User: The target is an ATP-cone domain-containing protein from Clostridia.

Target sequence: MKVIKKDGRLQELDLEKIKISILSATNDSKELLNESDVKILVEDINSKMKEVRKNGEDTSSYEISGIVIAILKRDGFSDIIEKYVGYEKQ

Starting minibinder: MKIIKNVKSMKDVYDEMEEDMKKQFLELLRNGSITSIDEGVETLGNMIAYYIVENSDKEERELHLKLAHTPEYKEVLKEKVEEVLEEEGIKL

Predicted starting complex, target first:
Amino acid sequence: MKVIKKDGRLQELDLEKIKISILSATNDSKELLNESDVKILVEDINSKMKEVRKNGEDTSSYEISGIVIAILKRDGFSDIIEKYVGYEKQ
Amino acid sequence: MKIIKNVKSMKDVYDEMEEDMKKQFLELLRNGSITSIDEGVETLGNMIAYYIVENSDKEERELHLKLAHTPEYKEVLKEKVEEVLEEEGIKL
């Protein structure tokens, strides 16, 4: 699965980059997200991406961000959405 | 719901969002986290993508994927960001 970046380039999907963006948005605060929370979030995000793109089609940075926001809301981390969205604005 | 018909209809998504998501966008505009129209366009784009993931069918998701990187889409989002700023009396 490849990702269409905001500048139009294609990159391989990298779950570690998604994990890092969440951690960076929360400034590595373990009170906001402990290591178990982050692991579960990344697993849920990956599962949601496979559901949305079940035939291995390409996705985009916008769609990934949307999935991250959706999972944060679903998994009870709504208070982190503002930090994540503020971090991803580039 | 078929909010996504073309690039122009993308700005209507903001009006359909949950109130808590709209409040988060406004807070980012007011607290200085968003410092330019271009940053507002990117933020709104991410939030529209959230709405599409949760509320749209496969056809609408494919259309969004095709449109999200076009200049026409970014111009429509710019118009919406400017509209929100004016309605709320926010100056960046």
């Amino acid at each position: 699965m490849k990702v269409i970046k905001k500048d139009g380039r294609l990159q391989e999907l990298d779950l570690e980059k998604i994990k890092i963006s969440i951690l960076s948005a929360t400034n590595d605060s373990k009170e906001l997200l402990n290591e178990s929370d982050v692991k579960i979030l990344v697993e849920d995000i990956n599962s949601k991406m496979k559901e949305v793109r079940k035939n291995g089609e390409d996705t985009s940075s916008y769609e990934i961000s949307g999935i991250v926001i959706a999972i944060l809301k679903r998994d009870g981390f709504s208070d982190i959405i503002e930090k994540y969205v503020g971090y991803e604005k580039q | 719901m078929k909010i996504i018909k073309n690039v122009k209809s993308m700005k209507d998504v903001y009006d359909e969002m949950e109130e808590d998501m709209k409040k988060q966008f406004l807070e980012l505009l007011r607290n200085g986290s968003i410092t330019s129209i271009d940053e507002g366009v990117e933020t709104l784009g991410n939030m529209i993508a959230y709405y599409i993931v949760e509320n749209s069918d496969k056809e609408e998701r494919e259309l969004h994927l095709k449109l999200a990187h076009t200049p026409e889409y970014k111009e429509v989002l710019k118009e919406k960001v400017e509209e929100v700023l004016e309605e709320e009396g926010i100056k960046l």

Advisor: All structures and binding outcomes here are computed predictions, not experimental measurements.

User: The first step is Glu18Val, in a binder loop where the glutamate only grazes target Lys73. What happens?

Advisor: The modelled interaction gets much weaker. Valine still grazes Lys73, but other contacts disappear, including the salt bridge from binder Glu54 to target Lys48. The local contacts do not explain so large a loss.

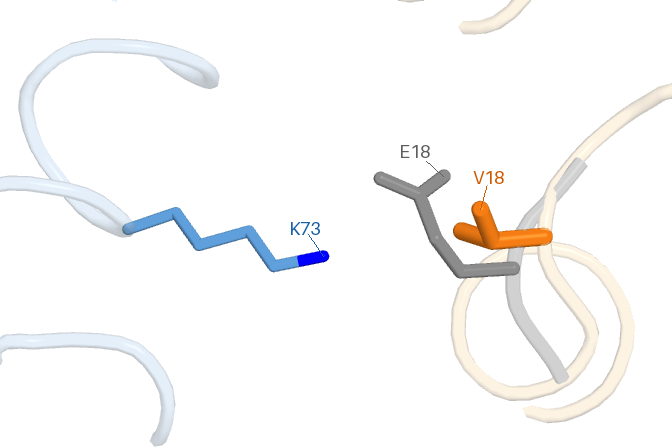
Glu18Val near target Lys73, with the old side chain in gray, the new one in orange and the target in blue. Throughout, dashed lines are the polar contacts of just the one model drawn; the text goes by what most predictions agree on, which may be fewer bonds.

User: Binder Asp20 forms a salt bridge with target Lys73, and binder Leu65 rests against target Ile4, Thr59 and Ser60. What about Asp20Glu with Leu65Ala?

Advisor: This pair weakens the modelled interaction. Glu20 finds no lasting partner, and Ala65 only brushes target Ile4 and Arg53. Either the lost bridge or the smaller hydrophobic surface could be responsible.

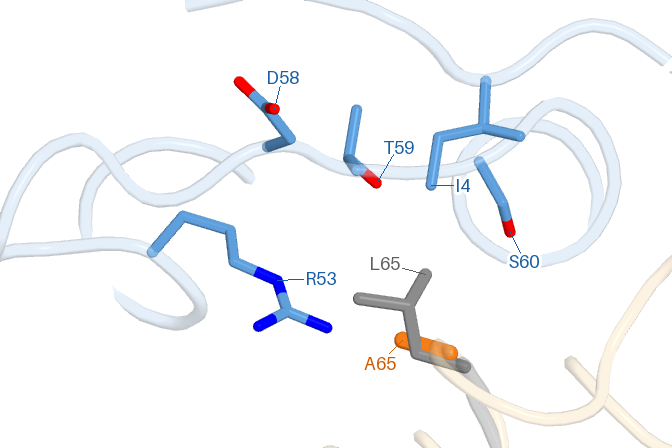
Leu65Ala beside target Ile4, Arg53, Thr59 and Ser60.

User: And Asp20Lys alone, at the same helix 2 position that pairs with target Lys73?

Advisor: The predicted interaction is weaker than the parent's. Lys20 merely skims target Ser78, while binder Glu18 takes up the bridge to Lys73. Since neither glutamate nor lysine keeps that bridge at position 20, both the length and the charge of aspartate may matter.

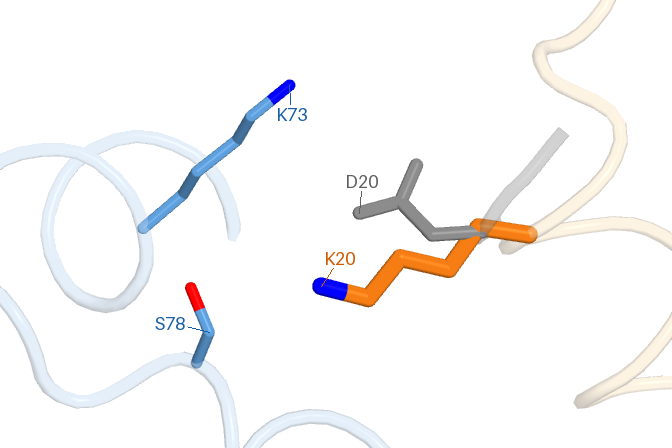
Asp20Lys with target Lys73 and Ser78.

User: Ala49, in the binder's helix 3, lies against target Tyr62. How does Ala49Lys fare?

Advisor: The modelled interaction becomes far weaker, and the binder can no longer be placed reliably on the target. A long, charged side chain probably cannot fit where a methyl group meets the aromatic ring.

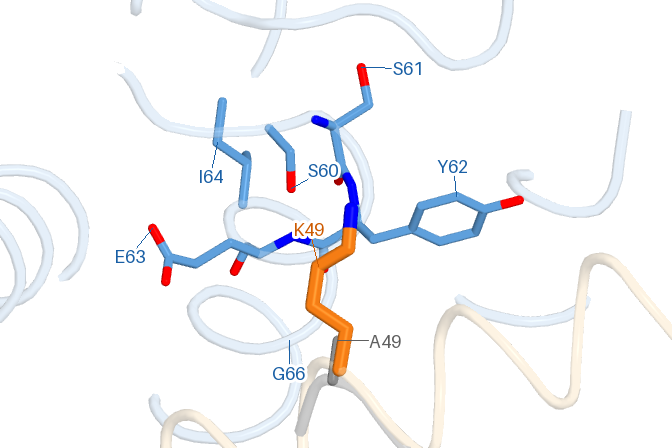
Ala49Lys laid onto the parent's pose, near target Tyr62, Glu63 and Gly66.

User: Binder Glu27 sits near the like charge of target Glu82, and binder Lys74 lightly contacts target Lys6 and Tyr62. What do Glu27Lys and Lys74Gln do together?

Advisor: They leave the modelled interaction about the same, so the starting design remains the parent. Lys27 forms a salt bridge with Glu82, and Gln74 hydrogen-bonds to Tyr62. However, binder Asn31 and Ser33 lose their hydrogen bonds to the target, which may offset those gains.

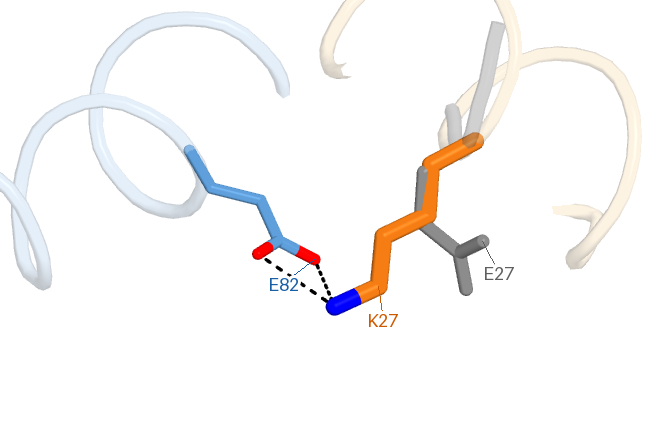
Glu27Lys beside target Glu82.

User: What about Glu27Asn, again next to target Glu82, with His69Gln, where the binder's histidine leans on target Ile4?

Advisor: The modelled interaction gets stronger, and both substitutions pass into the new parent. Asn27 hydrogen-bonds to Glu82, Gln69 keeps the Ile4 contact, and binder Met21 now meets target Ile81. Trading repulsion for a hydrogen bond plausibly helps, but the previous step also removes that repulsion without a net gain, and neither substitution is tested alone.

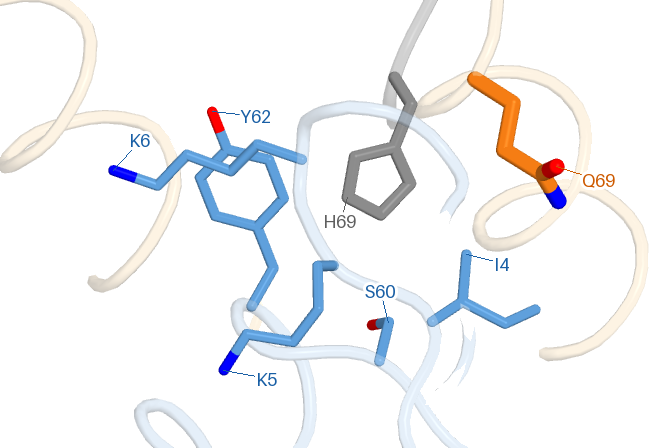
His69Gln among target Ile4, Lys6, Ser60 and Tyr62.

User: Binder Gln24 lies against target Ile81 and Glu82, while binder Thr43 just reaches target Val85 and Lys89. What follows from Gln24Lys with Thr43Trp?

Advisor: The result is a weaker modelled interaction. Lys24 adds a salt bridge to Glu82 and hydrogen bonds to target Ser78, and Trp43 presses against Glu82 and Val85. Yet binder Asn27 loses its hydrogen bond, and binder Leu28 leaves target Val85 and Gly86. The new side chains may displace contacts worth more than their own.

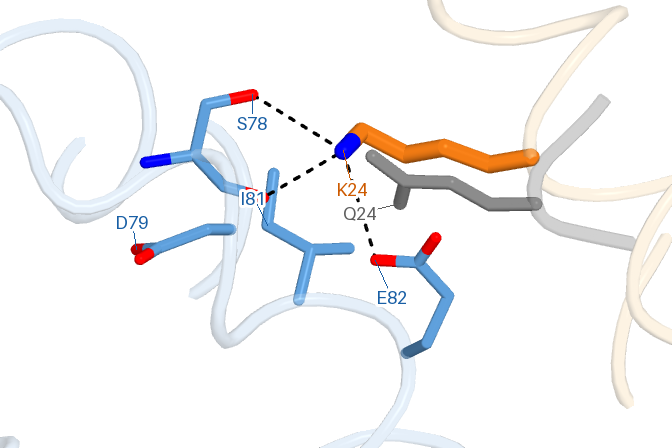
Gln24Lys with target Ser78, Ile81 and Glu82.

User: Glu54, in the binder's helix 3, bridges to target Lys48 and touches target Ala70. What does Glu54Pro do?

Advisor: It makes the predicted interaction much weaker. Pro54 holds neither contact, and binder Tyr50 comes away from target Gly66. Proline lacks both the charge and a backbone amide hydrogen, so it may also distort the helix.

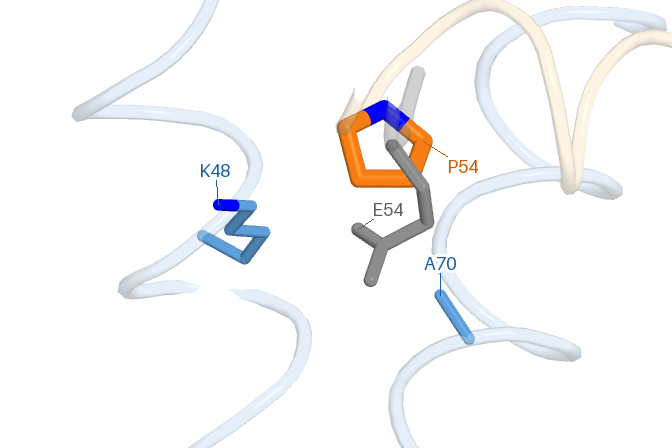
Glu54Pro near target Lys48 and Ala70.

User: Leu28, in the binder's helix 2, nestles against target Glu82, Val85 and Gly86. How about Leu28Tyr?

Advisor: The modelled interaction weakens sharply. Tyr28 keeps Glu82 and Val85 but not Gly86, and binder Met21 and Gln24 both lose target Ile81. The larger, rigid ring probably fits this patch poorly and disturbs its neighbours.

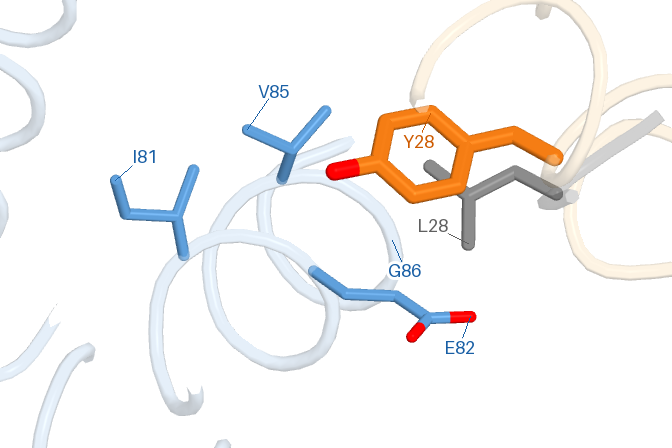
Leu28Tyr with target Ile81, Glu82, Val85 and Gly86.

User: Binder Glu18 grazes target Lys73, and binder Glu62, in helix 4, forms a salt bridge with target Arg53. What about Glu18Ser plus Glu62Ala?

Advisor: Together they give a far weaker modelled interaction. Neither new residue keeps a stable target contact, and binder Asp20 loses its bridge to Lys73. Removing two acids near basic residues likely costs electrostatic attraction, though their shares cannot be separated.

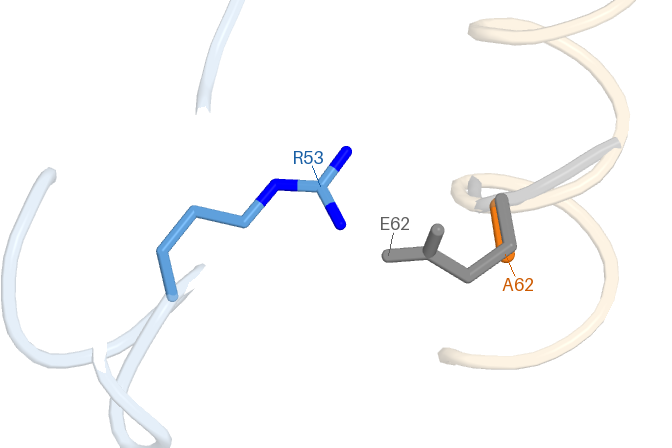
Glu62Ala beside target Arg53.

User: Binder Asn46 touches target Ser65 and hydrogen-bonds to the backbone of target Glu88, and binder Ala68 meets target Tyr62. What happens with Asn46Ser and Ala68Gly?

Advisor: The modelled interaction gets weaker. Ser46 makes only glancing contacts around Ser65, and Gly68 has no steady partner. Serine may be too short to reach the Glu88 backbone, while glycine removes a methyl group and may loosen helix 4.

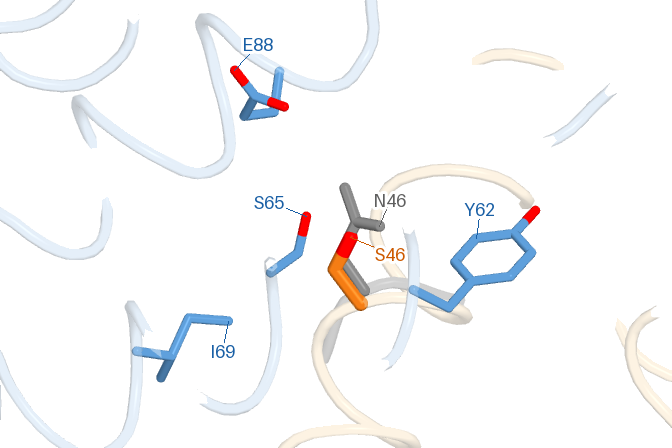
Asn46Ser among target Tyr62, Ser65, Ile69 and Glu88.

User: Asn31, in the binder's helix 2, has only a faint contact with target Glu82. And Asn31Asp?

Advisor: The predicted interaction is essentially unchanged, and the parent stays. Asp31 puts a negative charge near Glu82, apparently at little cost, perhaps because this position is peripheral.

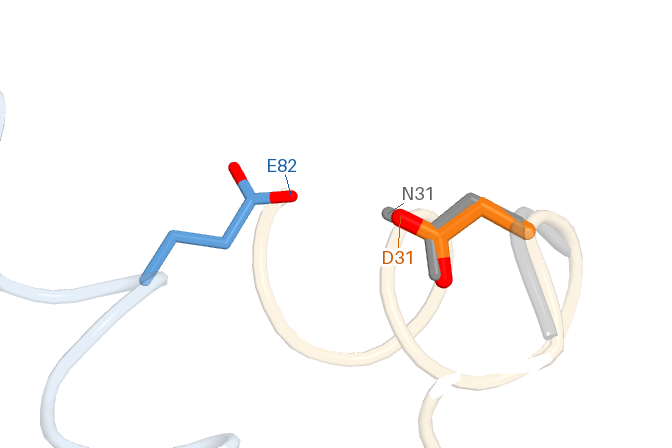
Asn31Asp near target Glu82.

User: Returning to binder Asn46, with its contacts to target Ser65 and the Glu88 backbone, what does Asn46Asp do?

Advisor: The modelled interaction holds about level, so the substitution is not kept. Asp46 gains a salt bridge with target Lys6 and a hydrogen bond to Ser65, but gives up the Glu88 bond. This looks like an even trade.

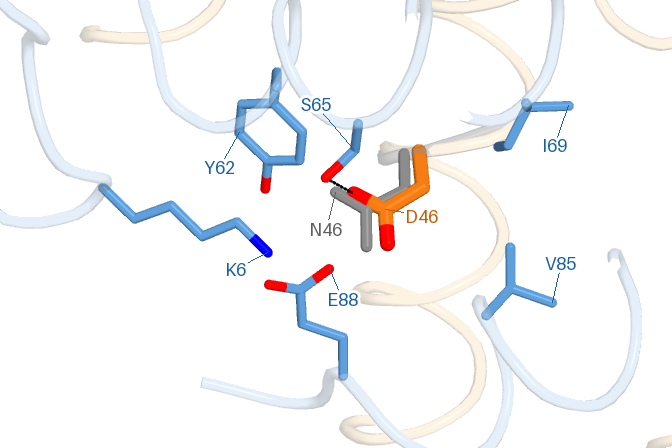
Asn46Asp with target Lys6, Ser65 and Glu88.

User: Tyr73, in the binder's helix 5, rests against target Tyr62. How does Tyr73Ile compare?

Advisor: Its modelled interaction is much weaker. Ile73 makes no lasting target contact, and binder Leu65 loses target Ile4. A shorter, branched side chain probably cannot replace the contact between two aromatic residues.

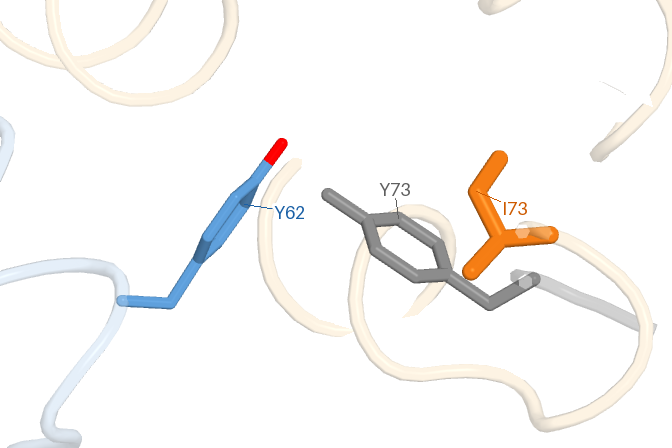
Tyr73Ile beside target Tyr62.

User: Binder Glu18 skims target Lys73, and binder Glu39, in helix 3, lies along target Lys89. What about Glu18Leu with Glu39Ile?

Advisor: The predicted interaction becomes far weaker. The binder shifts on the target, with Leu18 brushing target Tyr62 and Ile39 meeting target Val52, and helix 2 loses contacts. The two glutamates may help set the orientation. Every variant lacking Glu18 fares much worse, although only Glu18Val isolates that position.

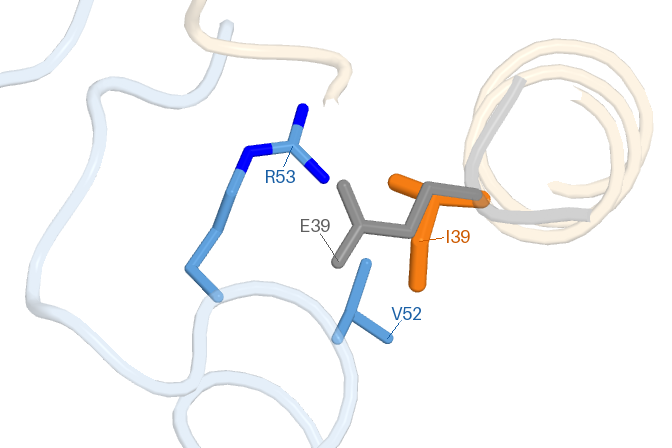
Glu39Ile near target Val52 and Arg53, with the parent laid onto the variant's pose.

User: Glu42, in the binder's helix 3, bridges to target Lys6, hydrogen-bonds to target Tyr62 and touches target Lys89. What does Glu42Asn do?

Advisor: It strengthens the modelled interaction and joins the parent. Asn42 exchanges those contacts for a hydrogen bond to the Lys89 backbone, and binder Met47 settles against target Val85. The shorter, neutral side chain may let the helix seat better, outweighing the lost salt bridge.

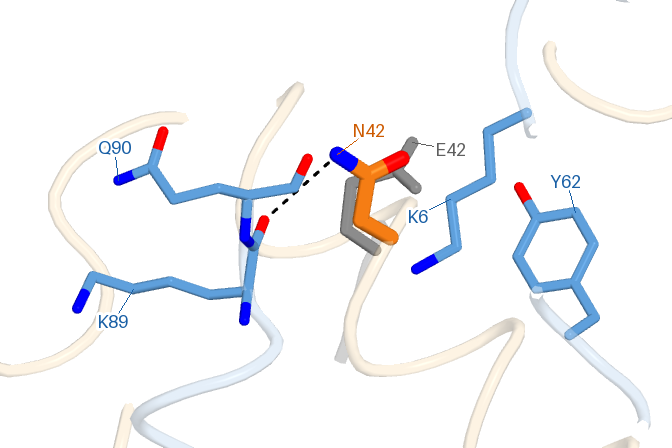
Glu42Asn among target Lys6, Tyr62, Lys89 and Gln90.

User: In this parent, binder Asn46 touches target Ser65 and hydrogen-bonds to target Lys6 and the Glu88 backbone, while binder Glu54 rests on target Ala70. What about Asn46Asp with Glu54Arg?

Advisor: The modelled interaction comes out weaker. Asp46 forms salt bridges with target Lys6 and Lys89, but Arg54 has no stable partner and binder Asn42 loses its bond to the target backbone. Asn46Asp alone is neutral in the earlier parent, which casts suspicion on Arg54, though aspartate might behave differently beside Asn42.

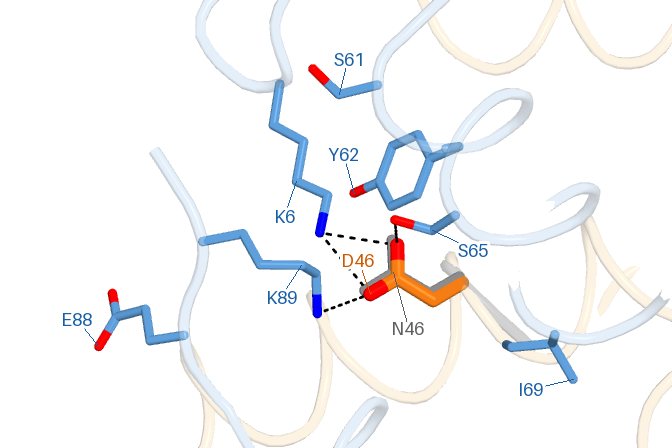
Asn46Asp with target Lys6, Ser65, Glu88 and Lys89.

User: Which design is best overall?

Advisor: The one carrying Glu27Asn, Glu42Asn and His69Gln, whose modelled interaction is much stronger than the starting design's.

Final sequence: MKIIKNVKSMKDVYDEMEEDMKKQFLNLLRNGSITSIDEGVNTLGNMIAYYIVENSDKEERELHLKLAQTPEYKEVLKEKVEEVLEEEGIKL

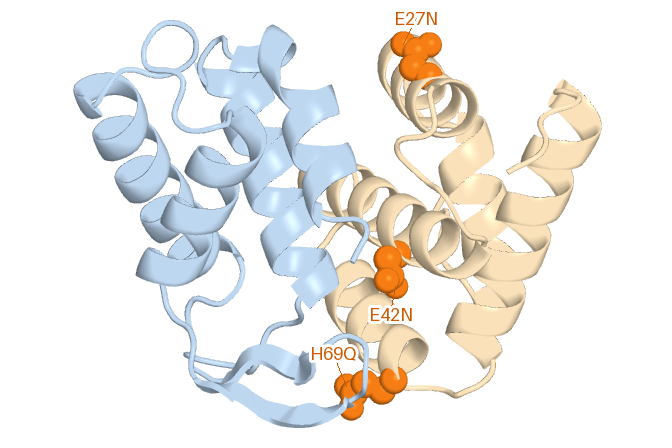
The final complex, with the target in pale blue, the binder in pale orange and the substituted side chains as orange spheres.

User: What does this target want from a binder?

Advisor: The predictions favor closely fitted side chains around two patches. At target Tyr62, they favor a small residue at binder position 49 and an aromatic one at 73. Along target Ile81 to Gly86, the binder's Leu28 sits alongside its Met21, Gln24 and Met47. Binder Tyr50 and Val53 also line the interface but are untested, and binder Leu65 and Gln69 cover target Ile4.

For polar contacts, they favor asparagine at binder position 42, bonding to the target backbone, and possibly at 27, facing target Glu82. Binder position 46 accepts asparagine or, at least alongside Glu42, aspartate. Acids appear worth keeping at binder positions 18 and 20, near target Lys73, and at 54, with less direct evidence for 39 and 62.

On the binder, the predictions argue against lysine at 49, tyrosine at 28, isoleucine at 73, proline at 54 and replacing Glu18. They also give little reason to add salt bridges at the expense of existing packing and hydrogen bonds.